# Fitting a Nanobody to a NUDIX Hydrolase

The site on this NUDIX family hydrolase from Mollicutes mixes greasy side chains with acidic ones, along strands flanked by helices. A binder must cover the nonpolar surface while leaving each nearby charge either a partner or access to water.

Target sequence: MKIKQVVGIAFIENNKLLIVQSRNSSKTNSYTFIGGGVEEGETLVEAAKREVSEEIHSGFTIKDEELELVFEKTEQAASDPNLTISMHVFLAHKKINVPLIPNNEILIYHWYSMDEDYNVSNSIRDFLEYAKENNIIANDLKR

Starting nanobody: QVQLQESGGGLVQPGGSLRLSCAASGTIFRLLSMGWYRQAPGKERELVASIIGFGNTKYAESVEGRFTISRDNVKNTLYLQMNSLKPEDTAMYYCRDIVRDSWGQGTQVTVSS

This is the structural model for those sequences.
Amino acid sequence: MKIKQVVGIAFIENNKLLIVQSRNSSKTNSYTFIGGGVEEGETLVEAAKREVSEEIHSGFTIKDEELELVFEKTEQAASDPNLTISMHVFLAHKKINVPLIPNNEILIYHWYSMDEDYNVSNSIRDFLEYAKENNIIANDLKR
Amino acid sequence: QVQLQESGGGLVQPGGSLRLSCAASGTIFRLLSMGWYRQAPGKERELVASIIGFGNTKYAESVEGRFTISRDNVKNTLYLQMNSLKPEDTAMYYCRDIVRDSWGQGTQVTVSS
Repeated sequence: MKIKQVVGIAFIENNKLLIVQSRNSSKTNSYTFIGGGVEEGETLVEAAKREVSEEIHSGFTIKDEELELVFEKTEQAASDPNLTISMHVFLAHKKINVPLIPNNEILIYHWYSMDEDYNVSNSIRDFLEYAKENNIIANDLKR
Repeated sequence: QVQLQESGGGLVQPGGSLRLSCAASGTIFRLLSMGWYRQAPGKERELVASIIGFGNTKYAESVEGRFTISRDNVKNTLYLQMNSLKPEDTAMYYCRDIVRDSWGQGTQVTVSS
């Protein structure tokens, strides 16, 4: 069995999750976390820091203590029964203080509310349910 | 960097109990994501128990119901309460910071009559 380690970084501001569309995910109009695969020799936190720098802004840095592993999900790849995806989601404790500008990797940035009709990944759906259960994001009634 | 130091291992009779401790020092983070692993002679290192996030735990099937992982975020200490110990639990036990892949030196648990 082959296992691919993947990190996702959850930036949450004003009760919304940052979601992105890459060139690859744009082909299916799908949205994912900031994140990507863990490279050989990297720790999970090293991969998370690298992906943030690559996908937000090369001058936007995030420290180890600003990342907190809060959620994990493992599932078989739909197209390859011998490939297991192990997703590790870090909650970011740093606000994004740079412009979110499309680049070679990311075509769209969007601050997502669960009441919006976006084609988000299964890992985002599962993470947001977990986040509600643990008060990382507010339940949406009462306004 | 995180430094990890295990303690609490020893020799115990079958059916006995031990409590392992792992003191974490160095850079202090919110909600330490940690695990206990063990390695018996001639075997691969295996996950025993982990705790991440707001207290989500996972246990190896062989220890579920007998072992309890917990942590004290004020003292930065991870614990493993081991009850109803069996000879098969004999191993070197290591704590690990999962996100940084940092390991302690290990503490030996020996279950023997």

All structures and effects described here come from computational prediction, not from measurement. Numbering is sequential along each chain, with no antibody scheme. Every mutation is in the nanobody, whose binding loops are CDR1, CDR2 and CDR3.

## 1. S33W + F54Y

Ser33 in CDR1 rests on target Leu69 and hydrogen-bonds to its backbone, while Phe54 in CDR2 lies against target Asn134 and Ile136. Predicted binding is far weaker than for the starting design, which is kept. No reliable pose emerges. Tryptophan may be too bulky here, but its effect cannot be separated from the tyrosine's.

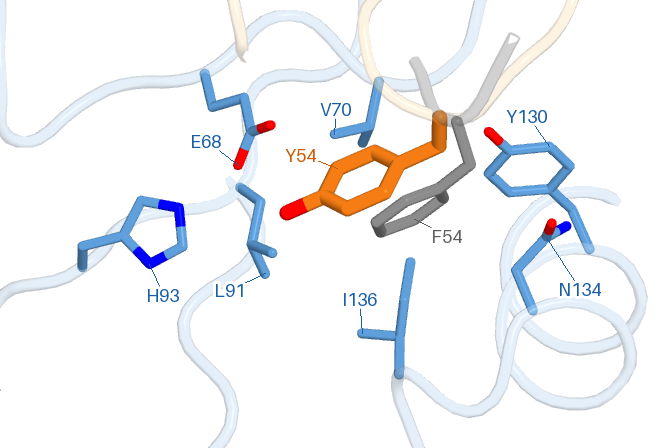
F54Y overlaid on the earlier pose, with the old side chain gray, the new one orange, and target residues including Tyr130, Asn134 and Ile136 blue. Only one of the repeated predictions is pictured each time, with dashes for its possible hydrogen bonds; the text follows the consensus of the predictions, so the two can differ.

## 2. S33A + D101N

Ser33 loses its hydroxyl beside target Leu69, and Asp101 in CDR3, which grazes target Thr43, loses its charge. The mutant comes out ahead in the prediction and becomes the best design so far.

Ala33 still meets Leu69, without the hydrogen bond, and binder Ile52 now joins it there. Asn101 remains peripheral. A small nonpolar group may suit the leucine, or shedding a negative charge may suit the acidic surface.

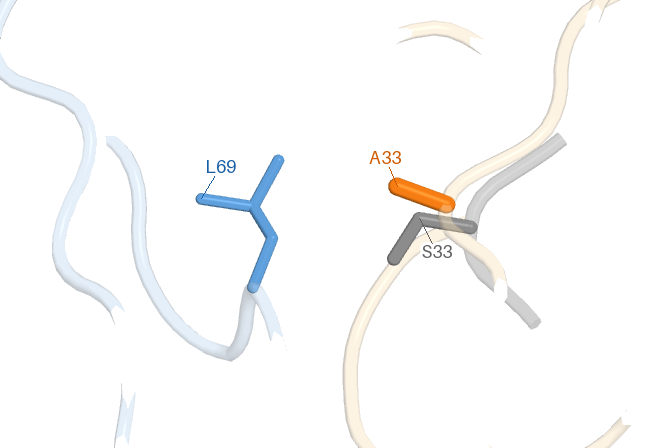
S33A beside target Leu69.

## 3. F54L + R100K

Phe54 now covers target Tyr130, Asn134 and Ile136, and Arg100 in CDR3 forms a salt bridge with target Asp64. The prediction puts this mutant far behind the best design so far, with no dependable placement. Although both mutations look conservative, leucine lacks the ring's broad face and lysine lacks arginine's forked hydrogen-bonding group. Either loss could matter.

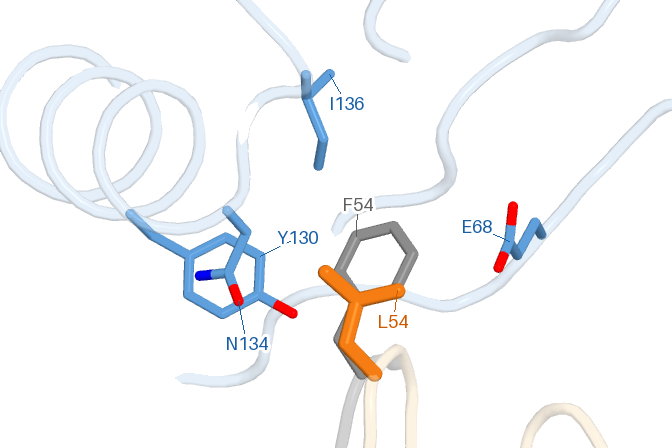
F54L near target Tyr130, Asn134 and Ile136.

## 4. G53L

Gly53 in CDR2 hydrogen-bonds to target Leu69, backbone to backbone. With leucine here, predicted binding is much weaker and the pose is uncertain. Such a close approach of main chains probably leaves little room for a side chain, or needs a bend that glycine adopts most easily.

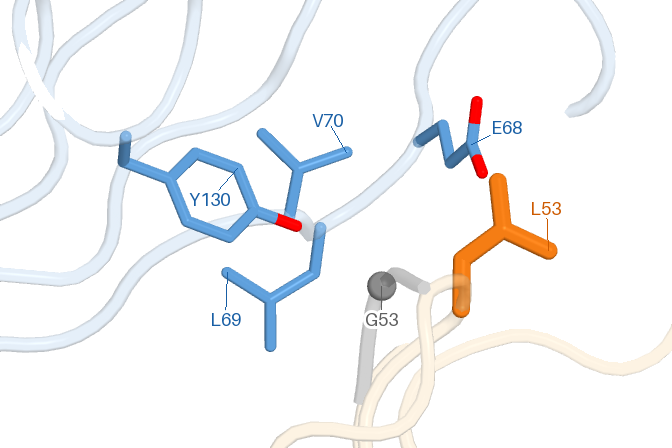
G53L overlaid on the earlier pose, near target Glu68, Leu69 and Val70.

## 5. I98Y

Ile98 in CDR3 only brushes target Leu44. Tyrosine strengthens predicted binding and is carried forward.

Its ring lies against target Leu44, Leu69 and Glu72, and it hydrogen-bonds to that glutamate. Elsewhere, binder Arg30 gains a salt bridge with target Glu68 and binder Phe54 reaches target Val70, while binder Val99 stops packing against target Val45. Tyrosine probably fits because it offers a ring to the leucines and a hydroxyl to the acid.

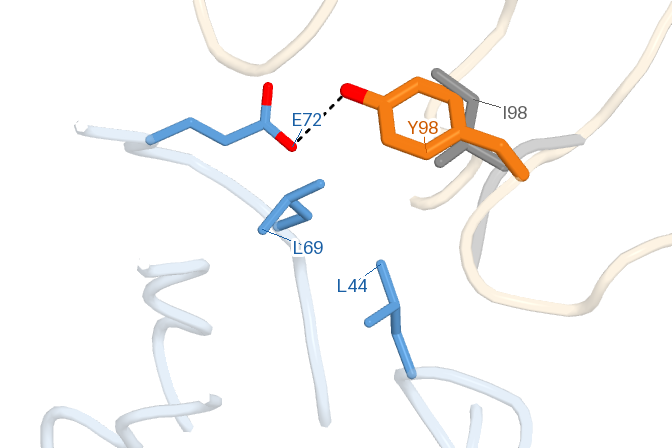
I98Y among target Leu44, Leu69 and Glu72.

## 6. N56D

In the best design so far, Asn56 in CDR2 makes only glancing contact with target Val70 and Tyr130. The aspartate mutant falls far behind in the prediction and has no trustworthy pose. Since the shape hardly changes, charge is the likely cause: a carboxylate is costly to shield from water and is repelled by an acidic surface.

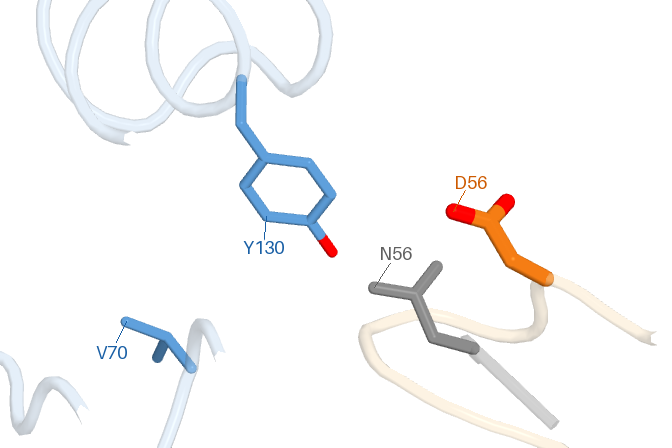
N56D beside target Val70 and Tyr130.

## 7. I52M + Y98A

Ile52 in CDR2 lies along the target strand from Leu69 to Glu72, and Tyr98 spans target Leu44, Leu69 and Glu72. Predicted binding weakens sharply, leaving no clear arrangement. Alanine removes the ring and hydroxyl, while flexible methionine may pack less snugly than branched isoleucine.

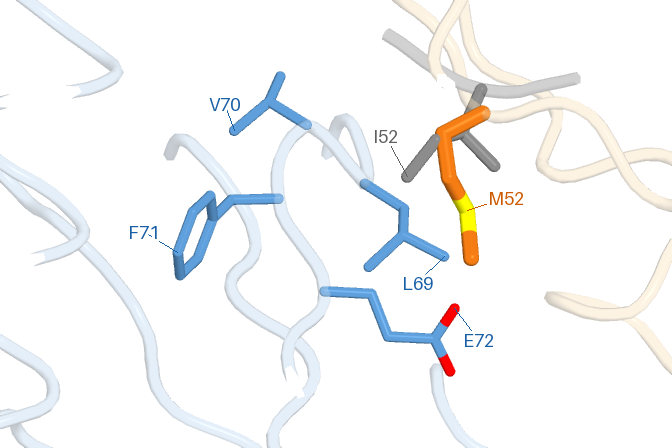
I52M along target Leu69, Val70, Phe71 and Glu72.

## 8. I52G + G53P

These mutations alter both Ile52, on the target strand, and Gly53, bonded to the backbone of target Leu69. Together they come out far behind in the prediction, without a credible pose. Glycine gives up the side-chain packing, and proline restricts the loop and lacks an amide hydrogen to donate, so either could disturb the fit.

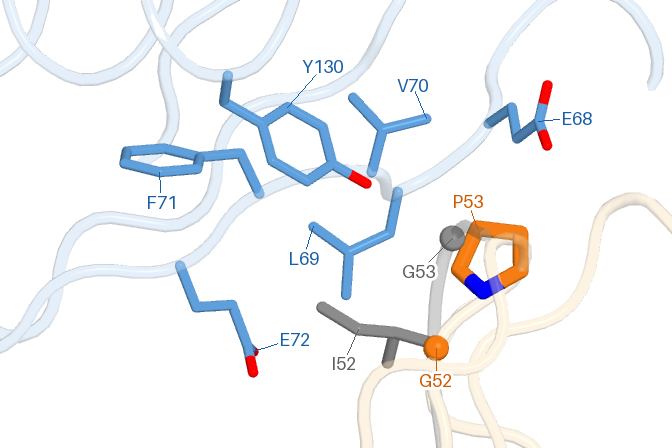
I52G + G53P overlaid on the earlier pose, along target Glu68 to Glu72.

## 9. T27I + L31F

In CDR1, Thr27 has no lasting contact with the target, whereas Leu31 leans on target Glu65 and Glu68. The result is much weaker predicted binding.

Phe31 keeps both glutamate contacts and adds target His93, and Ile27 skims target Asp64. These contacts do not explain the decline, a reminder that touching more of the target need not improve a design.

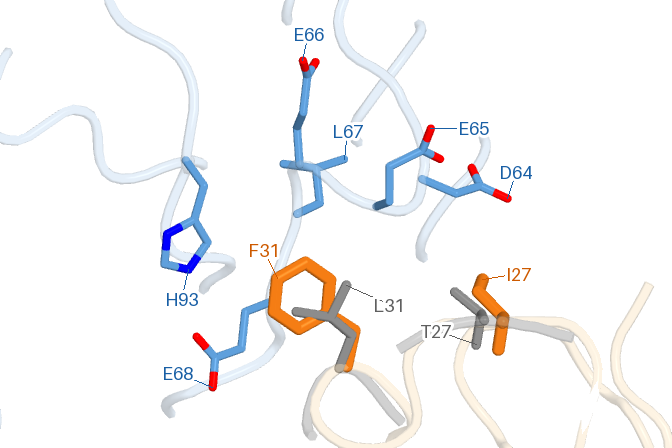
T27I + L31F near target Asp64, Glu65, Glu68 and His93.

## 10. R30P + L31I

Arg30 in CDR1 pairs with the charge of target Glu68, and neighboring Leu31 contacts target Glu65 and Glu68. This mutant trails by a wide margin in the prediction and cannot be placed reliably. Proline cannot form the salt bridge, and either it or the branched isoleucine may reshape the loop.

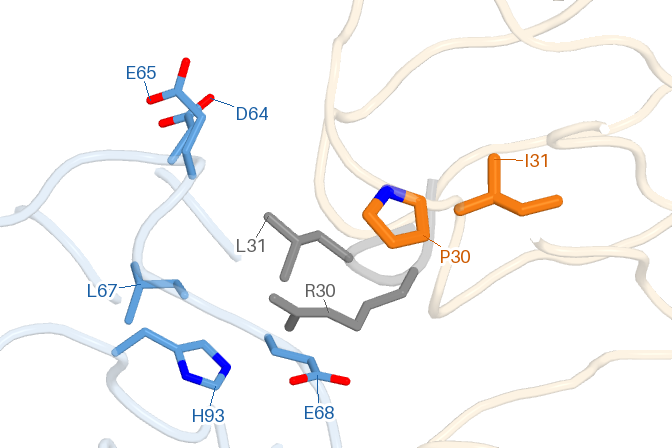
R30P + L31I overlaid on the earlier pose, near target Glu65 and Glu68.

## 11. A33S + Y98T

Ala33, against target Leu69, reverts to serine, while threonine replaces the Tyr98 that contacts target Leu44, Leu69 and Glu72. Predicted binding is far weaker, and the pose is unresolved. Threonine has a hydroxyl but is probably too short to reach Glu72 while covering the leucines. The serine may contribute as well.

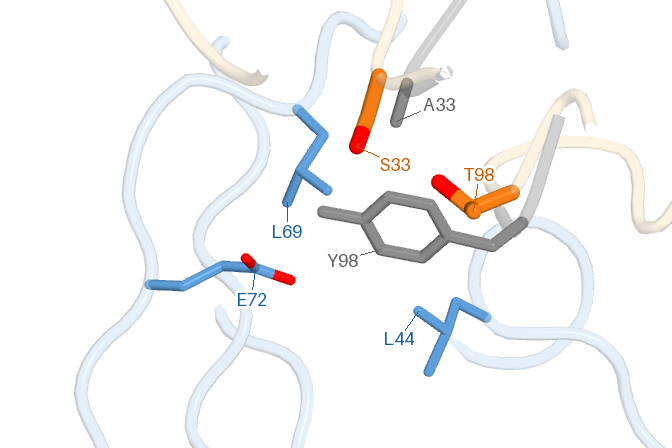
A33S + Y98T overlaid on the earlier pose, with target Leu44, Leu69 and Glu72.

## 12. T27K

Thr27, which has no steady partner on the target, becomes a positively charged lysine. In the prediction the mutant lands far behind, with no convincing pose. The contacts offer no explanation, though the result suggests that an acidic target does not reward positive charge everywhere.

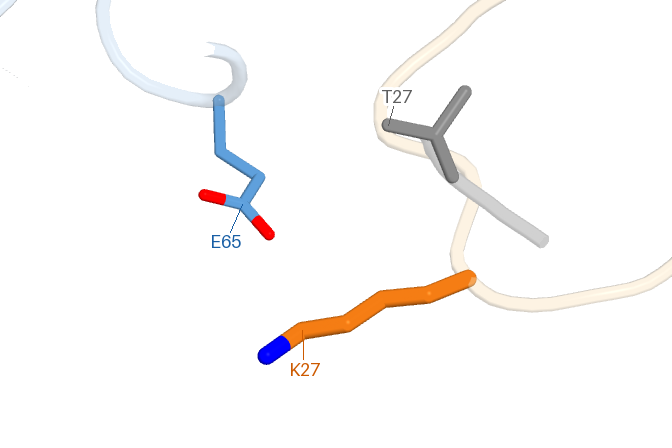
T27K overlaid on the earlier pose, near target Glu65.

## 13. M34L + V99I

Met34 in CDR1 makes no persistent contact with the target. Val99 in CDR3 forms main-chain hydrogen bonds with target Leu44 and Val45 and nestles against target Leu44, Leu69 and Phe90. Predicted binding is stronger, so this mutant becomes the best design so far.

Ile99 keeps those contacts and adds a backbone hydrogen bond with target Thr43. Binder Phe54 regains a backbone hydrogen bond with target Tyr130 but leaves target Val70. The extra carbon at position 99 may fill the nonpolar patch better, although Leu34, still without a steady target contact, could help indirectly.

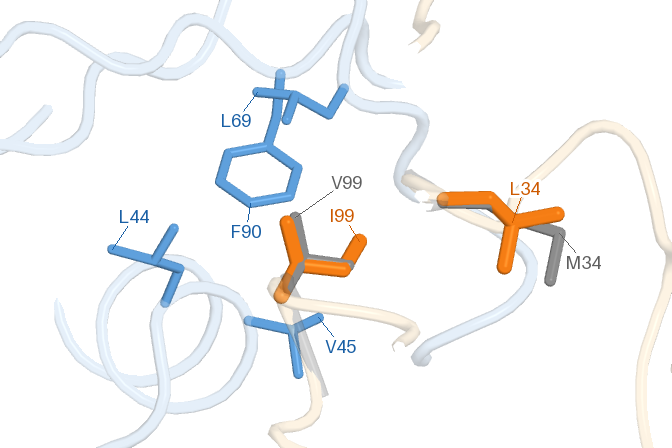
M34L + V99I with target Leu44, Val45, Leu69 and Phe90.

## 14. I28Y + R100W

Ile28 in CDR1 lightly touches target Glu65, and Arg100 holds the salt bridge with target Asp64. With aromatic residues at both positions, predicted binding drops steeply and no firm pose results. Losing the charge pair is a plausible cause, as is the added bulk at either position.

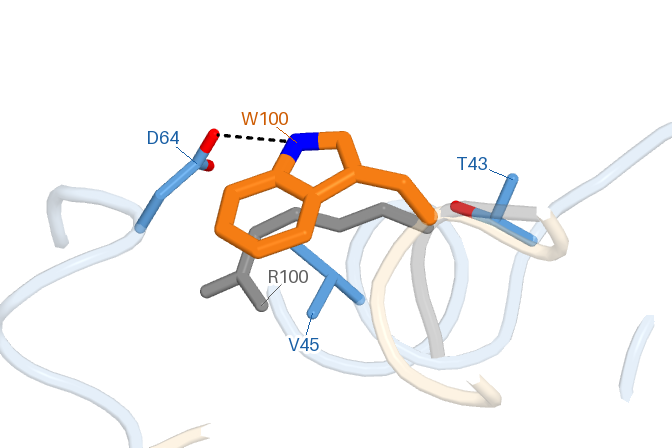
R100W near target Thr43, Val45 and Asp64.

## 15. G53F + Y98F

Gly53, bonded to the backbone of target Leu69, acquires a ring, and Tyr98 loses the hydroxyl it offers to target Glu72. The mutant comes out far behind in the prediction, its placement uncertain. Crowding at position 53 would agree with G53L, so this pair cannot establish what the hydroxyl alone is worth.

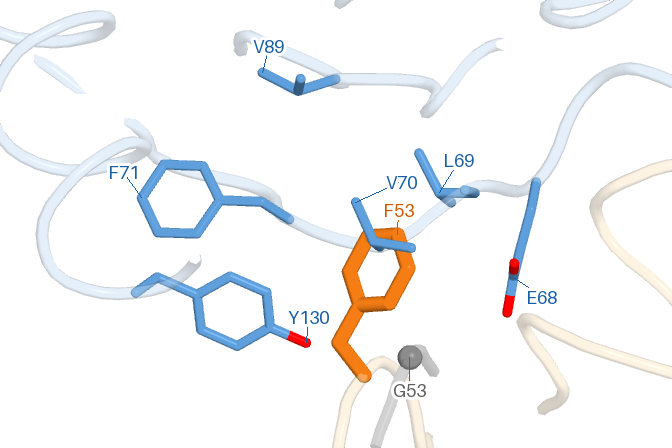
G53F overlaid on the earlier pose, near target Leu69, Val70 and Tyr130.

## What this target wants from a binder

The best design overall is mutant 13, which carries S33A + M34L + I98Y + V99I + D101N. Its predicted binding is far stronger than the starting nanobody's, and its interface is modelled with confidence.

Final sequence: QVQLQESGGGLVQPGGSLRLSCAASGTIFRLLALGWYRQAPGKERELVASIIGFGNTKYAESVEGRFTISRDNVKNTLYLQMNSLKPEDTAMYYCRDYIRNSWGQGTQVTVSS

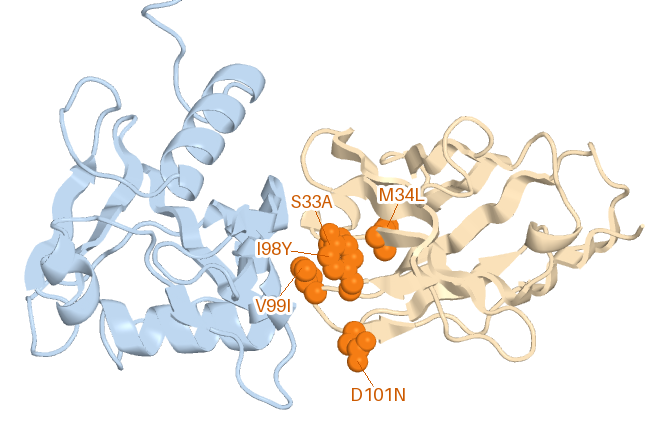
The final complex, with the target pale blue, the binder pale orange, and side chains that differ from the start as orange spheres.

The predictions favor a close nonpolar fit around target Leu69, built from the binder's small Ala33, branched Ile52 and Ile99, and aromatic Tyr98. The tyrosine, which also hydrogen-bonds to target Glu72, is the only gain traced to a single mutation. Main-chain hydrogen bonds frame this core, from binder Gly53 to target Leu69 and from binder Ile99 to target Leu44 and Val45. Alongside it, the ring of binder Phe54 covers target Tyr130, Asn134 and Ile136, and neutral binder Asn56 hydrogen-bonds to that same tyrosine.

At the acidic residues, the predictions favor positive charges with specific partners: binder Arg30, Lys58 and Arg100 pair with target Glu68, Glu72 and Asp64, respectively. Binder Leu31 supplies aliphatic packing against target Glu65 and Glu68.

The predictions most clearly disfavor bulk at binder position 53, aspartate at 56 and lysine at 27. Enlarging residue 33, shrinking residue 98, or replacing binder Arg30, Leu31, Ile52, Phe54 or Arg100 also looks unfavorable, although that evidence comes only from paired mutations.